The target is a ParA family protein from Pseudomonadota, possibly a single domain of it.

Target sequence: MTLSLPGRSIFFGNIKGGVGKSTLCMFMYEMLREKLSNYKTLLIDTDPQLTSSTVLRNTLPPEEIRQIPTGDRFDGVGISSLDGLIKNTLIDENNIICIDSGAGQLGSMMQIVKLTDVIIVPSSLSWTDLRPTLEFIHSIDELKQDFGVSNPHIIVVPNRISPQQRDYSILNDFVKDINVIISPPISDYAIVRNKSHGYKGISDINGSKFYEELERLANFLISHVINGELDRIYGT

Starting binder sequence: MKSAEEQAEEFVDAVLADPSADIETEIAGETYRLRDRVVNVALRDGGQMNFKPSDKNFRDYVFNTAIIEEEKQ

The two are predicted to dock like this:
Amino acid sequence: MTLSLPGRSIFFGNIKGGVGKSTLCMFMYEMLREKLSNYKTLLIDTDPQLTSSTVLRNTLPPEEIRQIPTGDRFDGVGISSLDGLIKNTLIDENNIICIDSGAGQLGSMMQIVKLTDVIIVPSSLSWTDLRPTLEFIHSIDELKQDFGVSNPHIIVVPNRISPQQRDYSILNDFVKDINVIISPPISDYAIVRNKSHGYKGISDINGSKFYEELERLANFLISHVINGELDRIYGT
Amino acid sequence: MKSAEEQAEEFVDAVLADPSADIETEIAGETYRLRDRVVNVALRDGGQMNFKPSDKNFRDYVFNTAIIEEEKQ
């Protein structure tokens, strides 16, 4: 007997480019799809370049992909289409939506934030990544305070972390005043840097330490996001 | 021998009594640290969370986690 769980929308977002956002979205989509075989999974790609959906079309059924590209801001038709797609998909239980966007599109990202249950924010520990990441996280927190809402829940994913380095307490110091979960980290692996020319799905990394870290993150997301733990912890 | 639930009660009481304290304890396999008026929780699965001391969600989380752990034993 398979338990029925609430539907969830998960937005992979960061204003800062080069933090591994679309790569993480693609790998997490496939990991969740594999681990939650009784779920219907949907990728919504809002990147004006459609990078993640173009890559994943080589490995996924077309019905699992929706493209709603936008630049700096959705127009009224675009945002209504996105909102309708999310709401209609999540009426049913056992549905997961992963949403990707282009970097540097703050206006459209904040429109997506208003429609989603969870935002995943990947970042390295470098200051050039952290400063704009922290500004983005604080913008989300201000939006939530202004509207009096608890969604989206914010999960920061430490990415491109040295394999020998396990102390990412600097993130705790910078986000200590806001309700944020910091996930287990993803290390800096060469296979990640070569993704655009060699991506063949999660099977291409099977047996690697990178796969093990992705699987740990997927299990973390299943427990806290999909099983409803974040709603219980932070309220809805 | 303190139960996980007794440990949770003591920690929550200590946090409420002095949110500016610097306290660290382990409850039900998770590490709780109050520092700089923030409670950090290091989760068994390698994640971390932060709570404000006055947040009802902090107290609910700690007690629910302790109760689940005691039921396993």

All structures and binding effects here are model predictions, and experiments might show something different.

## Trial 1: Glycine 46

Mutating G to E at position 46, in the binder's fourth strand, is strongly disfavored by the calculation. The glycine backbone hydrogen-bonds to target Y168, whereas the glutamate variant cannot be placed reliably on the target. A charged side chain may crowd this spot or distort the backbone. The starting sequence remains the working design.

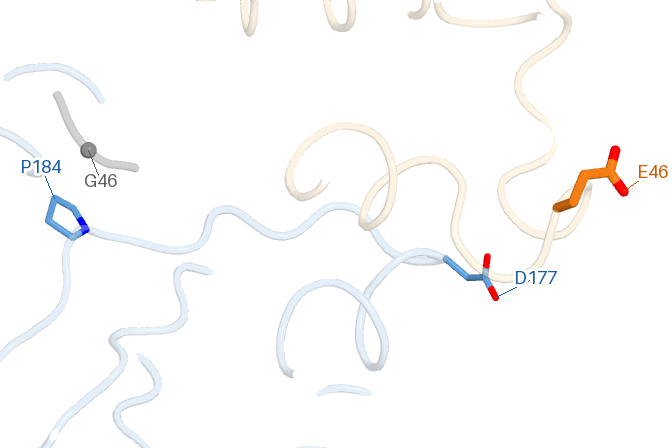
G to E at position 46, overlaid on the earlier pose, with the old residue in gray, the new one in orange and target D177 and P184 in blue. Dashes in these pictures mark polar contacts in a single prediction; the description keeps to bonds found in a majority of the models.

## Trial 2: Glycine 46

With G to N at position 46, the design is expected to be a weaker binder and is set aside. Its pose is uncertain, so the backbone bond to target Y168 cannot be confirmed. Asparagine costs less than glutamate, but a penalty for a neutral residue suggests that charge is not the whole problem.

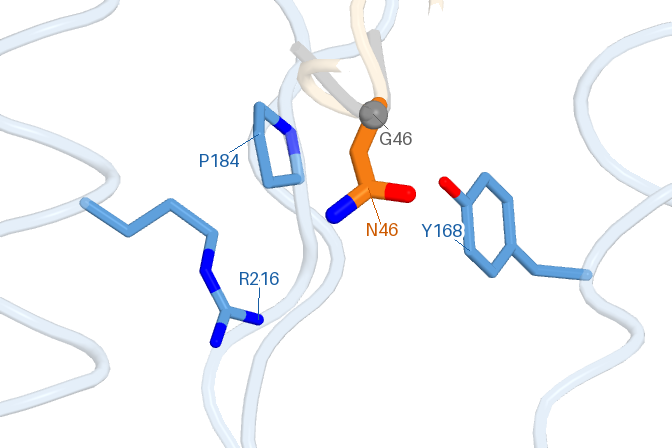
G to N at position 46, overlaid on the earlier pose, with target Y168, P184 and R216.

## Trial 3: Aspartate 45

Changing D to L at position 45, in the loop before the binder's fourth strand, is computed to be very unfavorable. The aspartate rests against target F220 and hydrogen-bonds to target H224; the variant has no dependable pose. Leucine's side chain cannot form that bond, which may contribute to the loss. Aspartate stays.

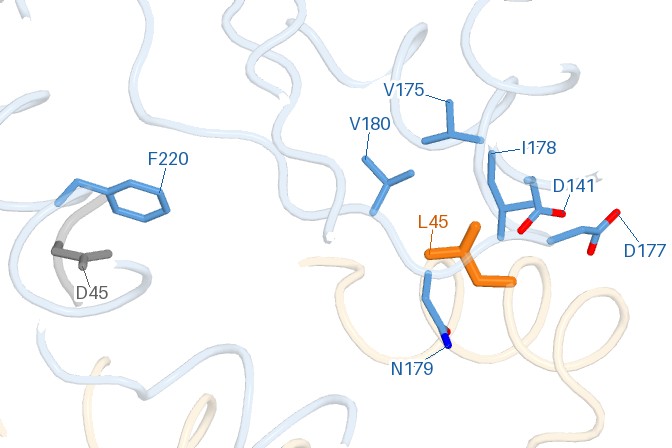
D to L at position 45, overlaid on the earlier pose, with target residues including D177, I178 and N179.

## Trial 4: Glycine 46

The calculation heavily disfavors G to W at position 46. No trustworthy pose replaces the one in which the glycine backbone bonds to target Y168. Since acidic, polar and aromatic replacements all fare worse, the position probably depends on glycine's small size or backbone freedom, and the working design keeps it.

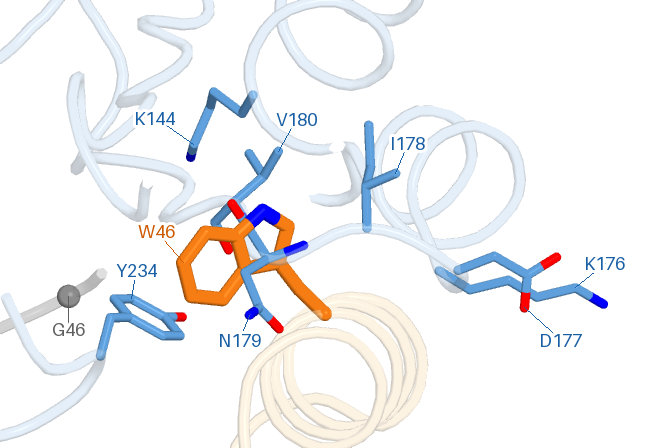
G to W at position 46, overlaid on the earlier pose, with target residues including K176, N179 and Y234.

## Trial 5: Valine 41

Mutating V to I at position 41, in the binder's third strand, is favored by the calculation, and the variant becomes the working design. Neither residue touches the target consistently, but the pose shifts. Binder N50 gains a backbone-to-backbone hydrogen bond with target V180, and binder K52 a backbone hydrogen bond to target N179. Binder M49 trades target I233 for H224, while binder D45 loses target F220 and H224.

The extra carbon presumably acts indirectly, perhaps adjusting the binder's own packing so that its fourth strand pairs better with the target's strand.

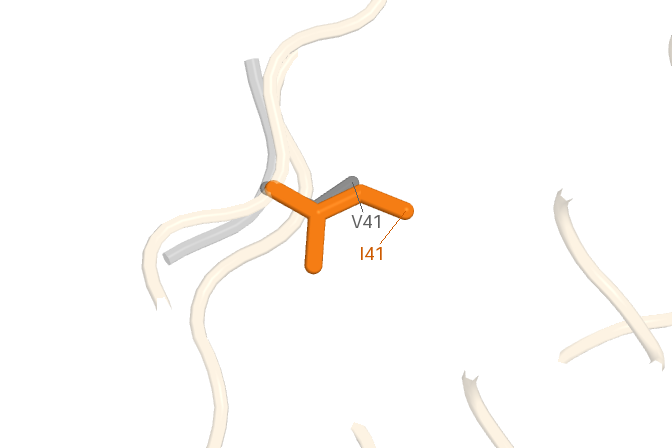
V to I at position 41, with no target residue close enough to draw.

## Trial 6: Aspartate 55

With D to S at position 55, in a binder loop, the design is expected to be a much weaker binder and is dropped. In the working design, the aspartate lies against target N179 and hydrogen-bonds to it. The variant's placement is unreliable. Serine can also form hydrogen bonds, but it is shorter and uncharged and may not reach this partner.

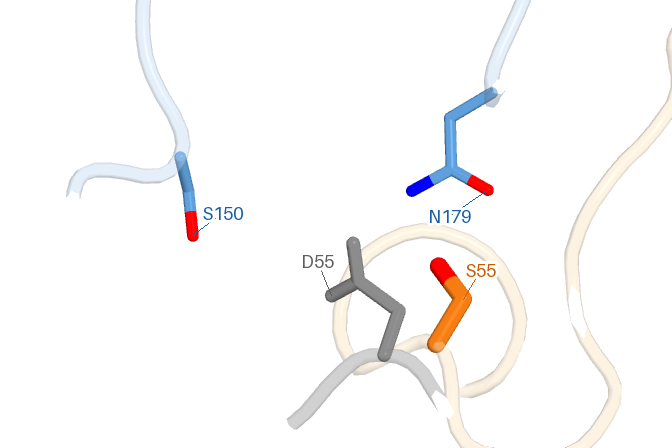
D to S at position 55, overlaid on the earlier pose, with target S150 and N179.

## Trial 7: Glutamate 5

In the binder's first helix, E to F at position 5 is computed to be highly unfavorable. The glutamate has no lasting target contact and the variant has no clear pose, so contacts do not explain the result. Exchanging a charge for an aromatic ring might disturb the binder's fold. Glutamate is retained.

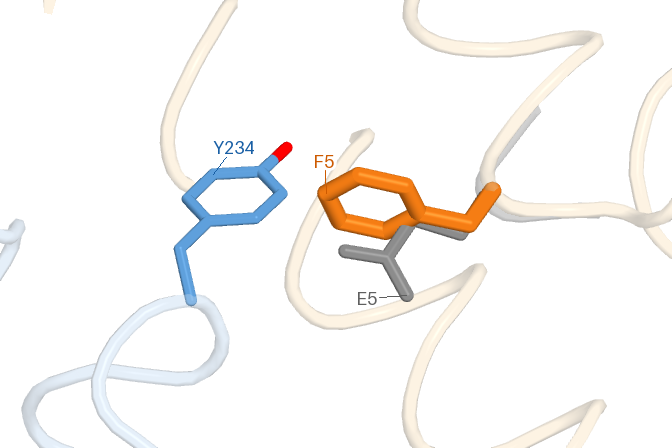
E to F at position 5, overlaid on the earlier pose, with target Y234.

## Trial 8: Lysine 52

The mutation K to Q at position 52, just after the binder's fourth strand, is strongly disfavored by the calculation. Lysine lies against target D177, hydrogen-bonds to that residue's backbone and makes a backbone hydrogen bond to target N179. With glutamine, the bound arrangement is uncertain. Lysine's length and positive charge probably suit this acidic neighborhood, and it stays.

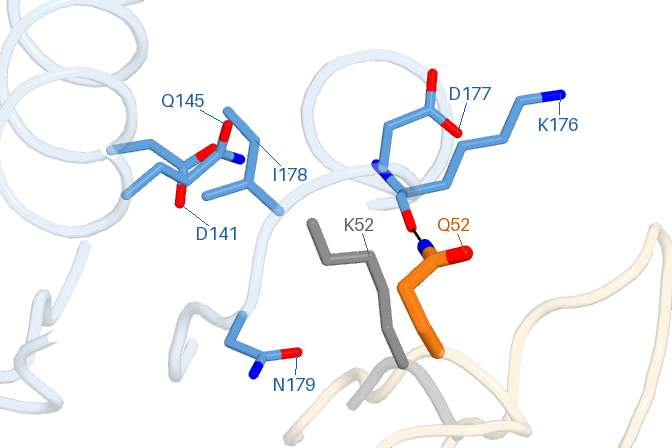
K to Q at position 52, with target residues including D141, D177 and N179.

## Trial 9: Valine 62

Changing V to A at position 62, in the binder's second helix, is expected to give a far weaker binder. Valine makes no regular contact with the target, and the variant cannot be positioned with confidence. Contacts offer no explanation, though the smaller alanine may leave a gap within the binder. The working design is unchanged.

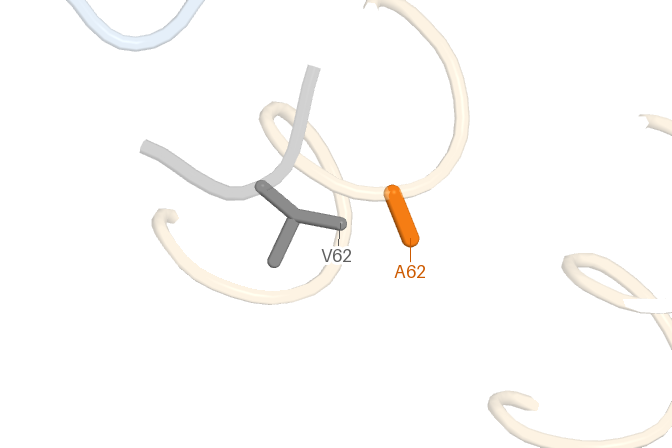
V to A at position 62, with no target residue near enough to show.

## Trial 10: Isoleucine 67

Further along that helix, I to A at position 67 is computed to be unfavorable and is not kept. Neither residue steadily contacts the target, yet the pose moves. Binder D45 regains target F220 and H224, while binder M49 leaves H224. Binder K52 loses its backbone hydrogen bond to target N179, and binder N57 its hydrogen bond to target S150. Isoleucine may help position the interface indirectly.

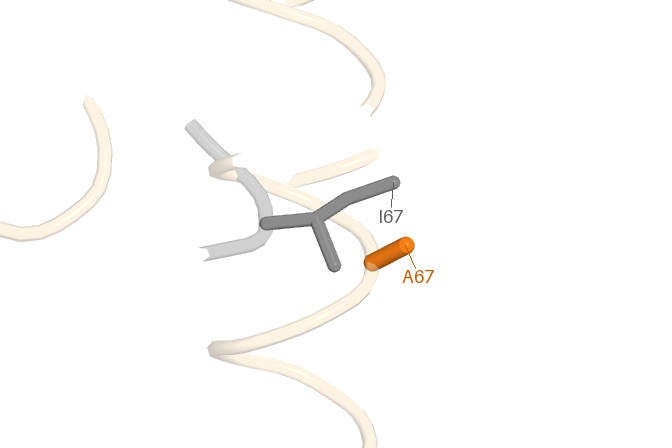
I to A at position 67, with the old binder overlaid on the new pose and no target residue close enough to draw.

## Trial 11: Asparagine 50

The calculation sharply disfavors N to D at position 50, in the binder's fourth strand. Asparagine sits against target V180 and pairs with it backbone to backbone, whereas the variant yields no reliable pose. Aspartate has almost the same shape, so the likely cause is its negative charge or the loss of the side-chain hydrogen-bond donor. Asparagine remains.

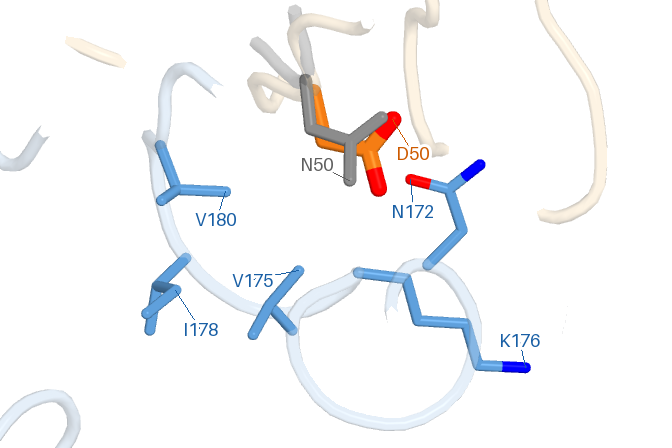
N to D at position 50, overlaid on the earlier pose, with target residues including V175, I178 and V180.

## Trial 12: Phenylalanine 63

With F to V at position 63, in the binder's second helix, the variant is expected to be a much stronger binder and becomes the working design. Neither side chain keeps contact with the target, but the pose shifts. Binder D45 recovers target F220 and H224, and binder D36 approaches the likewise negative target D173. Binder L43, M49 and N57 lose their contacts with target F220, H224 and S150, respectively.

Several of these changes also occur in trial 10, with the opposite outcome, so they do not explain the gain by themselves. Valine may let the helix settle better within the binder.

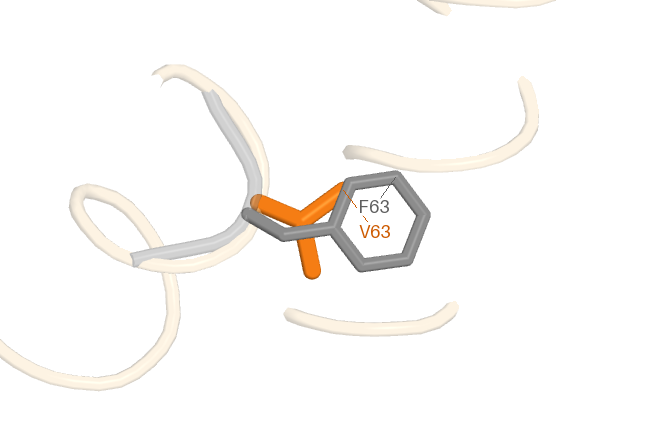
F to V at position 63, with the old binder overlaid on the new pose and no target residue near enough to show.

## Trial 13: Glutamate 69

Mutating E to Q at position 69, late in the binder's second helix, is computed to be about neutral. Glutamate sits near the like charge of target E229, while glutamine only grazes target H224 and E229. The repulsion appears to cost little, and the working design keeps glutamate.

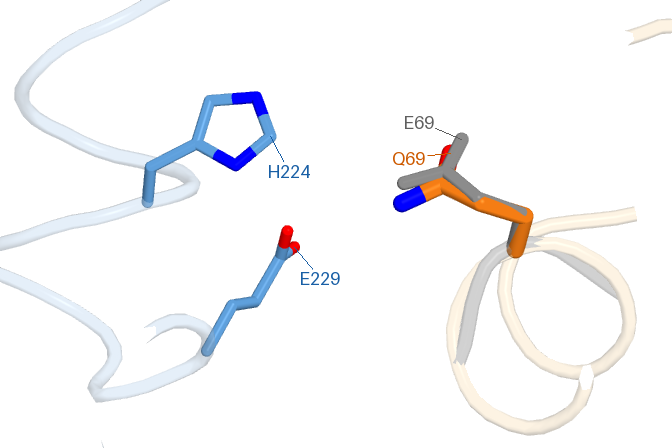
E to Q at position 69, with target H224 and E229.

## Trial 14: Valine 38

In the binder's third strand, V to G at position 38 is computed to be favorable and is carried forward. Valine presses against target K176, which glycine hardly reaches. Meanwhile, binder Q48 gains packing against target I182, and binder N50 against target V175. Removing the side chain may let the neighboring fourth strand sit closer to the target.

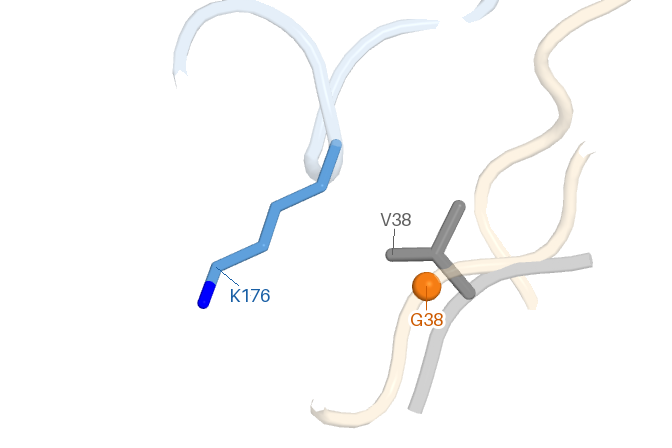
V to G at position 38, with target K176.

## Trial 15: Tyrosine 61

Changing Y to G at position 61, in the binder's second helix, is heavily disfavored by the calculation. Tyrosine lies against target N179, I233 and Y234, and without it no convincing pose emerges. Glycine removes that packing surface and may also loosen the helix, so tyrosine stays.

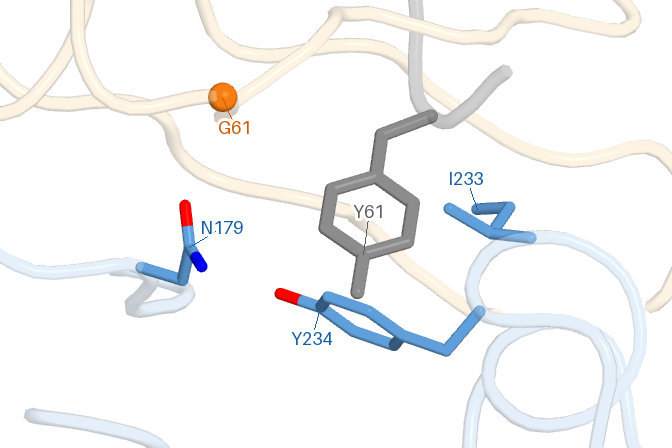
Y to G at position 61, overlaid on the earlier pose, with target N179, I233 and Y234.

## What the predictions favor

The best design of the series carries V to I at position 41, F to V at position 63 and V to G at position 38. It is expected to be a much stronger binder than the start, and its interface is predicted with confidence.

Final binder sequence: MKSAEEQAEEFVDAVLADPSADIETEIAGETYRLRDRGVNIALRDGGQMNFKPSDKNFRDYVVNTAIIEEEKQ

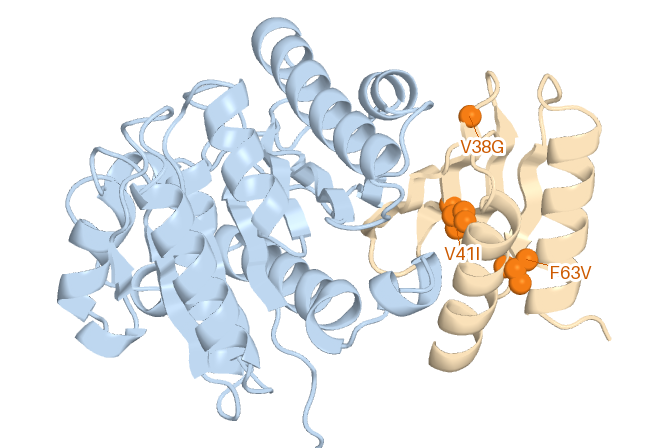
The whole final complex, with the target pale blue, the binder pale orange and side chains that differ from the start as orange spheres.

The predictions favor a binder strand that pairs with the target's, joining the backbones of binder Q48 and N50 to target I182 and V180. Binder position 50 suits a neutral amide, which hydrogen-bonds to the backbone of target V175 and I178. Binder K52 supplies a long, positive side chain for a salt bridge with target D141, and binder D45 and D55 supply carboxylates for hydrogen bonds to target H224 and N179.

Large hydrophobic or aromatic side chains at binder M49, F51, Y61 and I68 cover the patch around target I233, though only Y61 is tested. Binder E71 and K72, also untested, form salt bridges with target R232 and E229.

Elsewhere in the binder, the predictions favor glycine at 38 and 46, isoleucine at 41 and valine at 63. They argue against adding a side chain at 46 or a negative charge at 50, against the uncharged replacements tried at 45, 52 and 55, and against removing the ring at 61. Even without steady target contacts at those positions, they disfavor phenylalanine at 5 and alanine at 62 or 67.